A helical surface that mixes exposed hydrophobic side chains with charged ones poses a double problem: a binder must cover the nonpolar groups without stripping water from charges it cannot pair. The site studied here, on the cell division protein ZapA from Hyphomicrobiales, was of this kind, and the binder was a nanobody. All structures and outcomes came from computational prediction, and none was tested experimentally.

Target sequence: MAQITVTINGKAFRMACDDGEEDRLMGLGNRFDGWIAELRDAFGEIGDLRLTVMAGIMATDQLAELERKNAELEIELKRLKEAQSQASVSKTRHETEVAEVIDRTAARLEVLSEHLSKTLKPQ

Starting nanobody: EVQLAESGGGLVEPGGSLRLSCAASGRDVNIFLMGWGRQAPGKQRELVATILRAGATEYVDSVKGRFTISRDNAKNTVYLQMNSLKPEDTAVYYCNALYFTSSGDAFNSWGQGTQVTVSS

In silico complex, binder last:
């Protein structure tokens, strides 16, 4: 168990975390502190509690937007996978058709070759 | 990065009206808040009005009842309808947007400003 200090809006908060999670938790704290700084630039000095609440709302709003985007991407991924599957089936059918044409052509060439052999005898 | 394009400033008589607009453009940005600030000569920039994506609005007391902020999320455009203008409203008006980039960073951007002058 490790302890770190996170500075939010100029105030220090000690937090416990699992060993190896220090950098991650510090990163989260720094990001949140940056959001408060941006909100202060927009709103001015409206009080520490109001800024913190607004940062929380901002984070929650961003989470909701990311959840919506993720759902859209999952739908699009499913649609693209279905399209890829159809293209693969179509490619296999085309390759089979080409193989059949090659086989028929080879059979016709055998017949022609046989006729030419009869025509060019003896000689 | 968001680019802000402001319009609608000008010279108007006391009691008159102006409508400011500001369009935000940029790829893969998520705009949480749009708003307007103003800076009169010799004064610090002050917040005038803000509007969240969800439509909640805030105004500084000196403009309540006279100014109305609105937002078109589809166009990423914010508007400020300014009625019953007073000489003390004379200032450079700046558009702002608070947004997230695709990397998750947040930025508060300000426009170049548009001059509003209320004088007889």
């Amino acid at each position: 168990m490790a302890q770190i200090t996170v500075t939010i809006n100029g105030k220090a908060f000690r937090m416990a975390c699992d060993d190896g999670e220090e950098d991650r938790l510090m990163g989260l704290g720094n990001r949140f502190d940056g959001w408060i700084a941006e909100l202060r630039d927009a709103f001015g000095e409206i009080g520490d509690l109001r800024l913190t609440v607004m940062a929380g709302i901002m984070a929650t709003d961003q989470l909701a937007e990311l959840e919506r985007k993720n759902a859209e991407l999952e739908i699009e991924l499913k649609r693209l996978k279905e399209a890829q599957s159809q293209a693969s089936v179509s490619k296999t059918r085309h390759e089979t058709e080409v193989a059949e044409v090659i086989d028929r052509t080879a059979a016709r060439l055998e017949v022609l070759s046989e006729h030419l052999s009869k025509t060019l005898k003896p000689q | 990065e968001v680019q802000l394009a402001e319009s609608g400033g000008g010279l108007v008589e006391p009691g008159g009206s102006l409508r400011l607009s500001c369009a935000a453009s940029g790829r893969d940005v998520n705009i949480f808040l749009m708003g307007w600030g103003r800076q009169a000569p010799g004064k610090q920039r002050e917040l005038v009005a803000t509007i969240l994506r969800a439509g909640a609005t805030e105004y500084v007391d000196s403009v309540k009842g006279r100014f109305t902020i609105s937002r078109d999320n589809a166009k990423n455009t914010v508007y400020l309808q300014m009625n019953s203008l007073k000489p003390e409203d004379t200032a450079v008006y700046y558009c702002n947007a608070l947004y997230f980039t695709s990397s998750g960073d947040a930025f508060n951007s300000w426009g170049q400003g548009t001059q509003v002058t209320v004088s007889s």

Residues were numbered sequentially along each chain, not by an antibody scheme. Each variant was made from the current lead, initially the starting nanobody, and compared with it.

Phe100Val, in CDR3, was predicted to be beneficial. Valine kept the ring's contacts with ZapA Trp35 and Gln62 but no longer reached Met58. Nearby, the binder's Ser103 and Gly104 gained backbone hydrogen bonds to target Arg31 and Trp35, respectively, suggesting that the smaller side chain let the loop settle against the helix. This variant became the current lead.

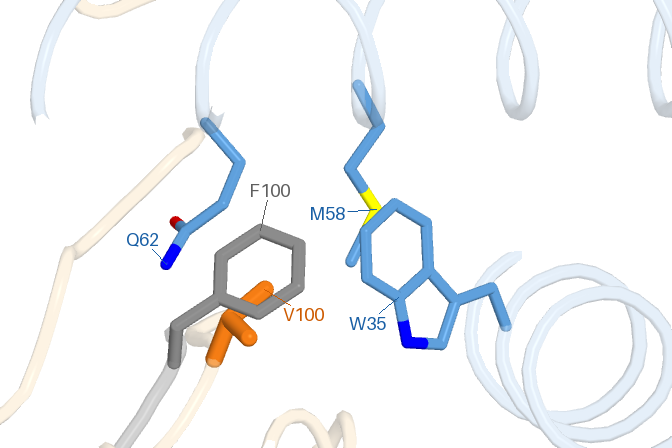
Phe100Val beside ZapA Trp35, Met58 and Gln62, with the old side chain gray, the new one orange and target residues blue. Only one of the repeated predictions is pictured each time, with dashes for its possible hydrogen bonds; the description keeps to bonds found in a majority of the models.

Together, Phe32Leu, Thr50Val and Ala106Glu were predicted to diminish binding. The pose shifted, and CDR1 residue 32 traded target Met54, Ile57 and Asp61 for Trp35 and Gln62, retaining Met58. Val50 still touched ZapA Phe43, while Glu106 hydrogen-bonded to Trp35 where alanine had packed. The binder's Leu33, Leu98 and Val100 each lost a hydrophobic partner, which the new contacts apparently did not offset.

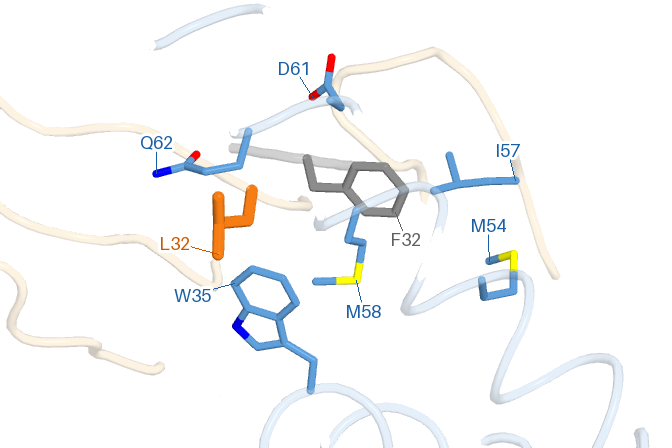
Phe32Leu with ZapA Trp35, Met54, Ile57, Met58, Asp61 and Gln62.

The CDR1 mutation Asn30Tyr was predicted to be deleterious. Asparagine had hydrogen-bonded to target Gln62 and lain against Glu65; tyrosine bonded to Asp61 instead and left Glu65. The binder's Phe32 also lost contact with Asp61, so the larger ring may have crowded its neighbor.

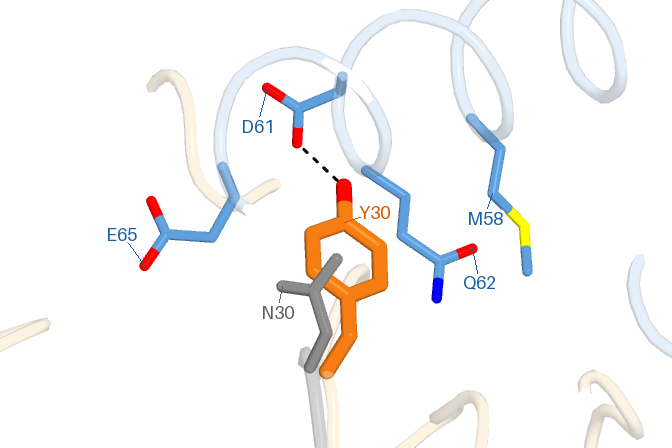
Asn30Tyr with ZapA Met58, Asp61, Gln62 and Glu65.

Combining Phe32Val, Gly104Tyr and Asn108Leu was predicted to diminish binding sharply, and no reliable complex emerged. Valine offered less surface to ZapA's nonpolar patch, tyrosine added bulk to a hydrogen-bonded stretch of CDR3, and leucine lacked the amide that had bonded to target Asp41. Any of these could have contributed.

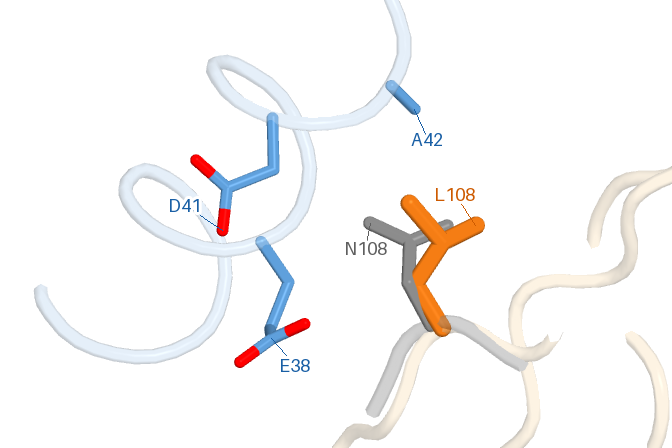
Asn108Leu with ZapA Glu38, Asp41 and Ala42.

Phe107Arg, in CDR3, was predicted to be neutral and was not retained. Both side chains only grazed target Glu38, and the added positive charge formed no salt bridge with it.

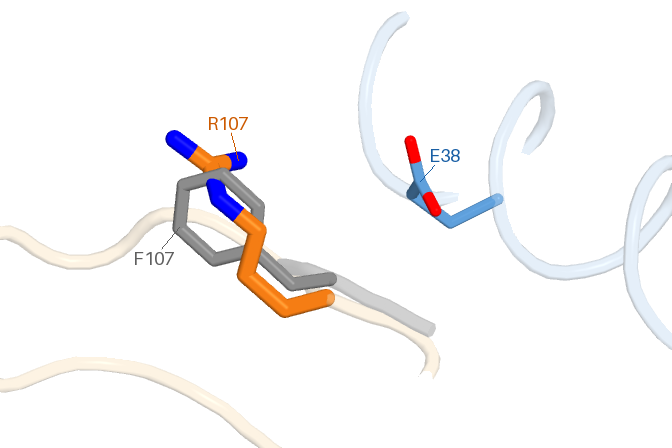
Phe107Arg beside ZapA Glu38.

A variant carrying Phe32Trp, Leu98Ile and Gly104Leu was predicted to boost binding. Trp32 kept target Met58 and Asp61 but relinquished Met54 and Ile57. In CDR3, Ile98 held ZapA Leu39 and exchanged Glu38 and Met58 for Ala42. Leu104 preserved the backbone bond to Trp35 and added packing against Arg31 and Gln62, plausibly covering their nonpolar stems. Although some hydrogen bonds were lost and no mutation could be credited individually, all three entered the current lead.

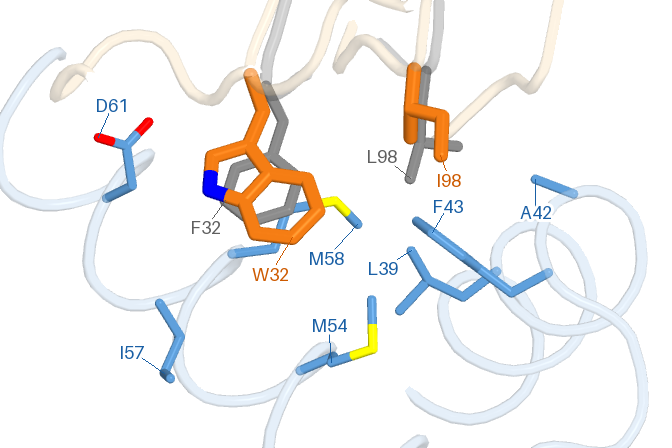
Phe32Trp and Leu98Ile with ZapA Leu39, Ala42, Phe43, Met54, Ile57, Met58 and Asp61.

Trp32Phe, Val100Phe and Leu104Gly, all reversions, were predicted to be deleterious. The phenylalanines recovered their original contacts, but Gly104 only brushed target Arg31 and Trp35, and the binder's Asn30 lost its bond to Asp61. Touching more of ZapA's hydrophobic residues was evidently not sufficient.

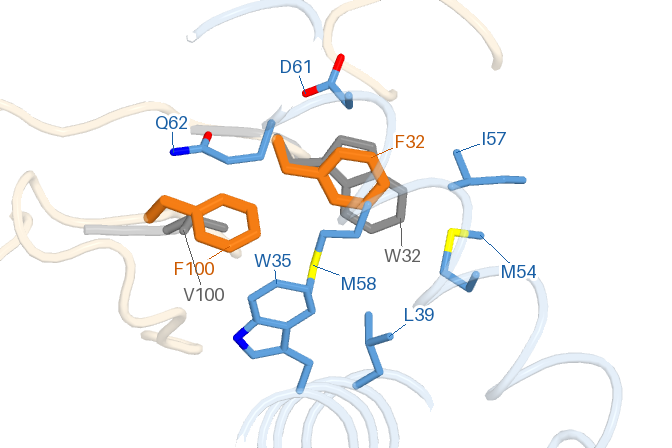
Trp32Phe and Val100Phe with ZapA Trp35, Leu39, Met54, Ile57, Met58, Asp61 and Gln62.

With Glu58Ala, Ile98Leu and Leu104Arg, binding was predicted to diminish greatly, and the nanobody could not be placed with confidence. Its Glu58, in CDR2, had made no consistent contact, and Leu98 had been accommodated before. Arg104 was therefore a likely suspect, since it put a positive charge beside target Arg31, but it was not tested alone.

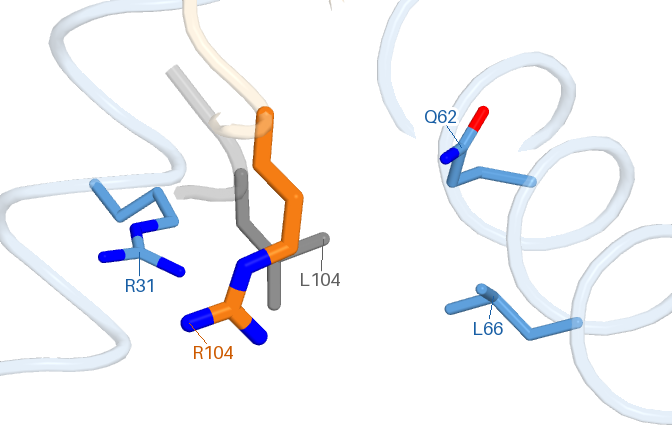
Leu104Arg with ZapA Arg31, Gln62 and Leu66.

The combination of Trp32Phe, Leu104Gly and Phe107Leu was predicted to be deleterious. Phe32 added contact with target Ile57, and Leu107 remained peripheral. Gly104 kept the backbone bond to ZapA Trp35 but had no side chain to cover Arg31 and Gln62, a possible source of the loss.

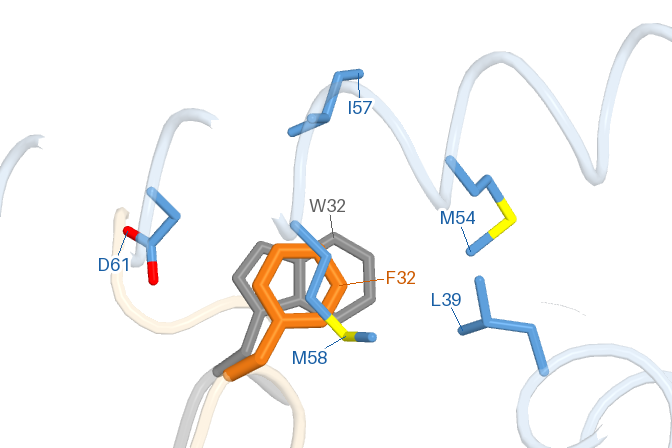
Trp32Phe with ZapA Leu39, Met54, Ile57, Met58 and Asp61.

Arg53Asn and Ala54Asn in CDR2, joined by Asn108His in CDR3, were predicted to be beneficial. Asn53 replaced a salt bridge to target Asp61 with a hydrogen bond, while Asn54, like alanine, had no regular partner. His108 preserved the bonds to ZapA Glu38 and Asp41 and the contact with Ala42. Target Leu39 passed from the binder's Ile98 to Trp32. These exchanges did not clearly explain the gain, but the variant became the current lead.

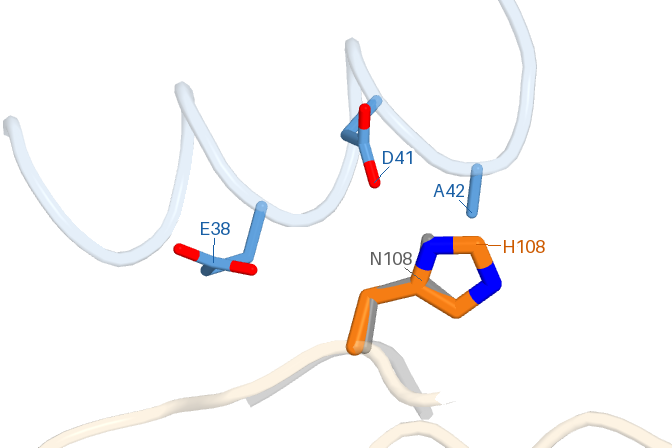
Asn108His with ZapA Glu38, Asp41 and Ala42.

For Trp32Ile, Ile98Phe and Phe107Asn, the predicted effect was strongly deleterious, with no credible binding mode. Trp32 and Ile98 had both rested on target Met58, so shrinking one and enlarging the other may have spoiled a shared fit. The part played by Asn107 was unresolved.

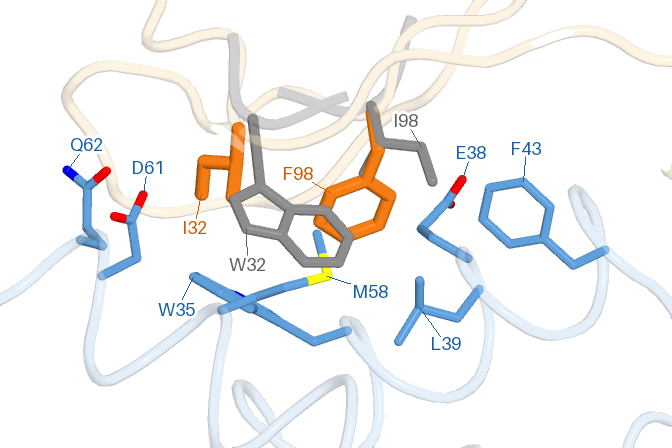
Ile98Phe and Trp32Ile with ZapA Trp35, Glu38, Leu39, Phe43, Met58, Asp61 and Gln62.

Leu33Ile, Leu104Ile and Ala106Val were together predicted to diminish binding severely, leaving the pose undefined. Leu33 in CDR1 had contacted target Phe43, and the two CDR3 residues had engaged Trp35. Each replacement stayed hydrophobic but branched next to the backbone, which may have distorted the loops.

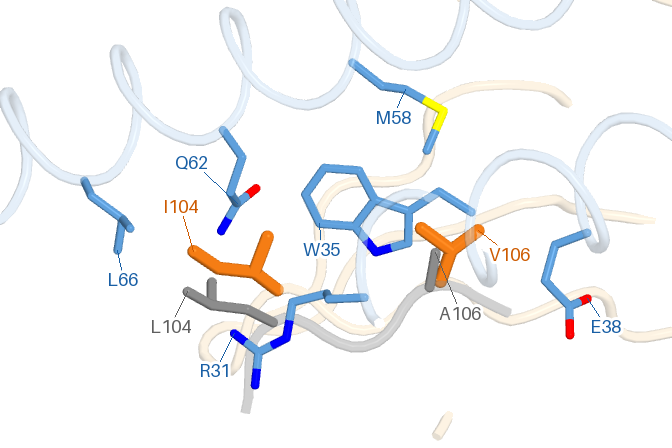
Leu104Ile and Ala106Val with ZapA Arg31, Trp35, Glu38, Met58, Gln62 and Leu66.

Introducing Trp32Phe, Ile98Leu and Phe107Leu was predicted to diminish binding. Phe32 added target Met54 and Ile57, Leu98 added Glu38 and Leu39, and Leu107 stayed at the margin. The broader contacts did not account for the decline.

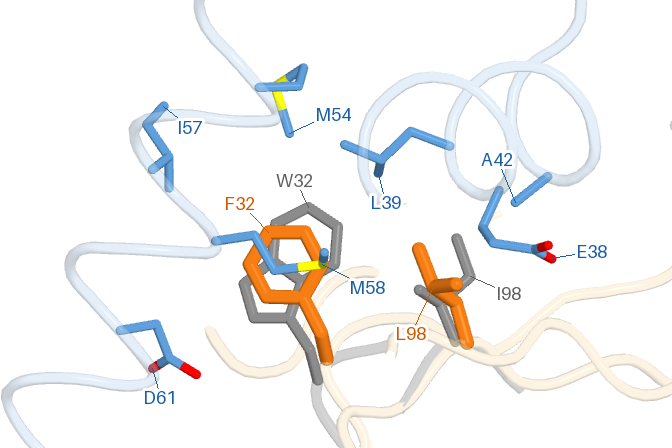
Trp32Phe and Ile98Leu with ZapA Glu38, Leu39, Ala42, Met54, Ile57, Met58 and Asp61.

On its own, Phe107Leu was predicted to be deleterious. Leucine, like phenylalanine, scarcely met target Glu38, so the contacts offered no explanation. This mutation may thus have contributed to both earlier losses in which it appeared, weakening the case against their other changes.

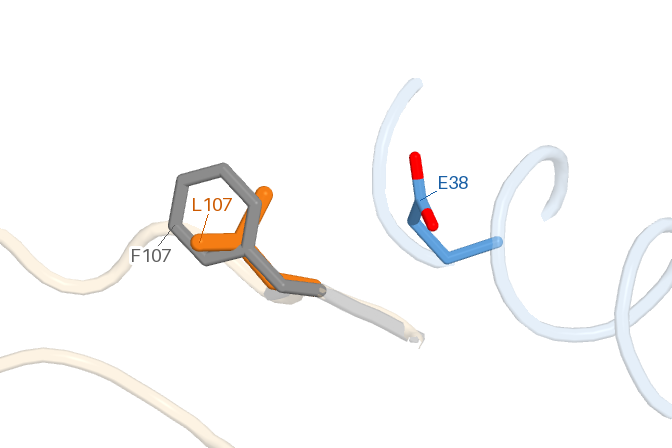
Phe107Leu beside ZapA Glu38.

Val100Asp was predicted to be highly deleterious and yielded no dependable pose. Valine had packed against target Trp35 and Gln62, as had phenylalanine before it. A carboxylate there probably paid a large cost for shedding water against a nonpolar surface.

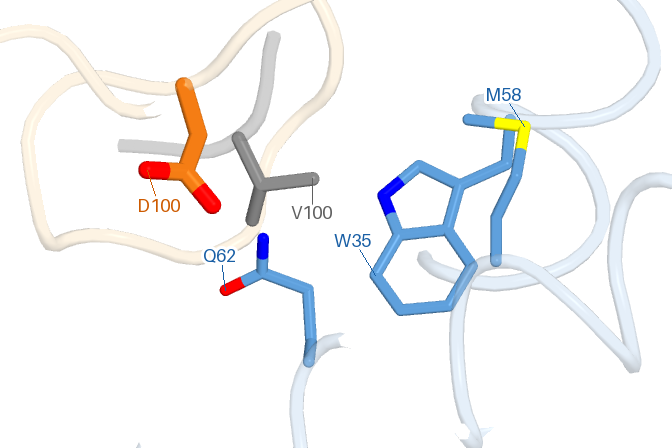
Val100Asp with ZapA Trp35, Met58 and Gln62.

Leu33Phe, Leu104Val and Ala106Ser were jointly predicted to diminish binding markedly, again without a convincing complex. The mutations added bulk beside target Phe43, shortened the side chain covering Arg31 and Gln62, and set a hydroxyl against Trp35. Their effects could not be separated.

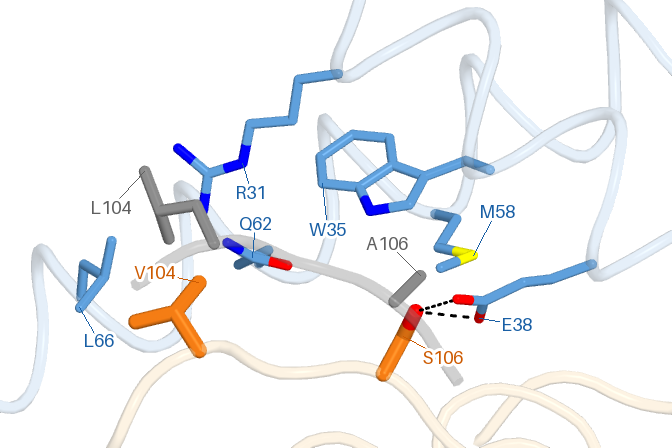
Leu104Val and Ala106Ser with ZapA Arg31, Trp35, Glu38, Met58, Gln62 and Leu66.

The best design carried Phe32Trp, Arg53Asn, Ala54Asn, Leu98Ile, Phe100Val, Gly104Leu and Asn108His. It was predicted to bind far better than the starting nanobody, although its modelled interface was only moderately confident.

Final nanobody: EVQLAESGGGLVEPGGSLRLSCAASGRDVNIWLMGWGRQAPGKQRELVATILNNGATEYVDSVKGRFTISRDNAKNTVYLQMNSLKPEDTAVYYCNAIYVTSSLDAFHSWGQGTQVTVSS

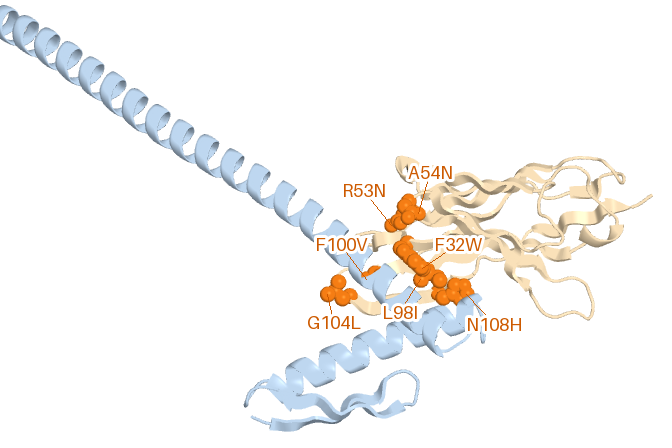
The final complex, with ZapA pale blue, the nanobody pale orange and side chains that differ from the start as orange spheres.

Overall, the predictions favored a fitted hydrophobic center with polar edges. The clearest preference was for a compact nonpolar residue at binder position 100, against ZapA Trp35 and Gln62. With support mainly from combined mutations, they also favored Trp32 and Ile98 around target Met58, Leu104 over Arg31 and Gln62, and retention of Ala106 against Trp35 and Leu33 against Phe43. At the edges, the best design used the hydrogen-bonding residues Asn30, Asn53 and His108 to meet target Asp61, Gln62 and Asp41. The predictions argued directly against aspartate at binder position 100, tyrosine at 30 and leucine at 107, and more tentatively against small aliphatic residues at 32 and charged, aromatic or β-branched ones at 104.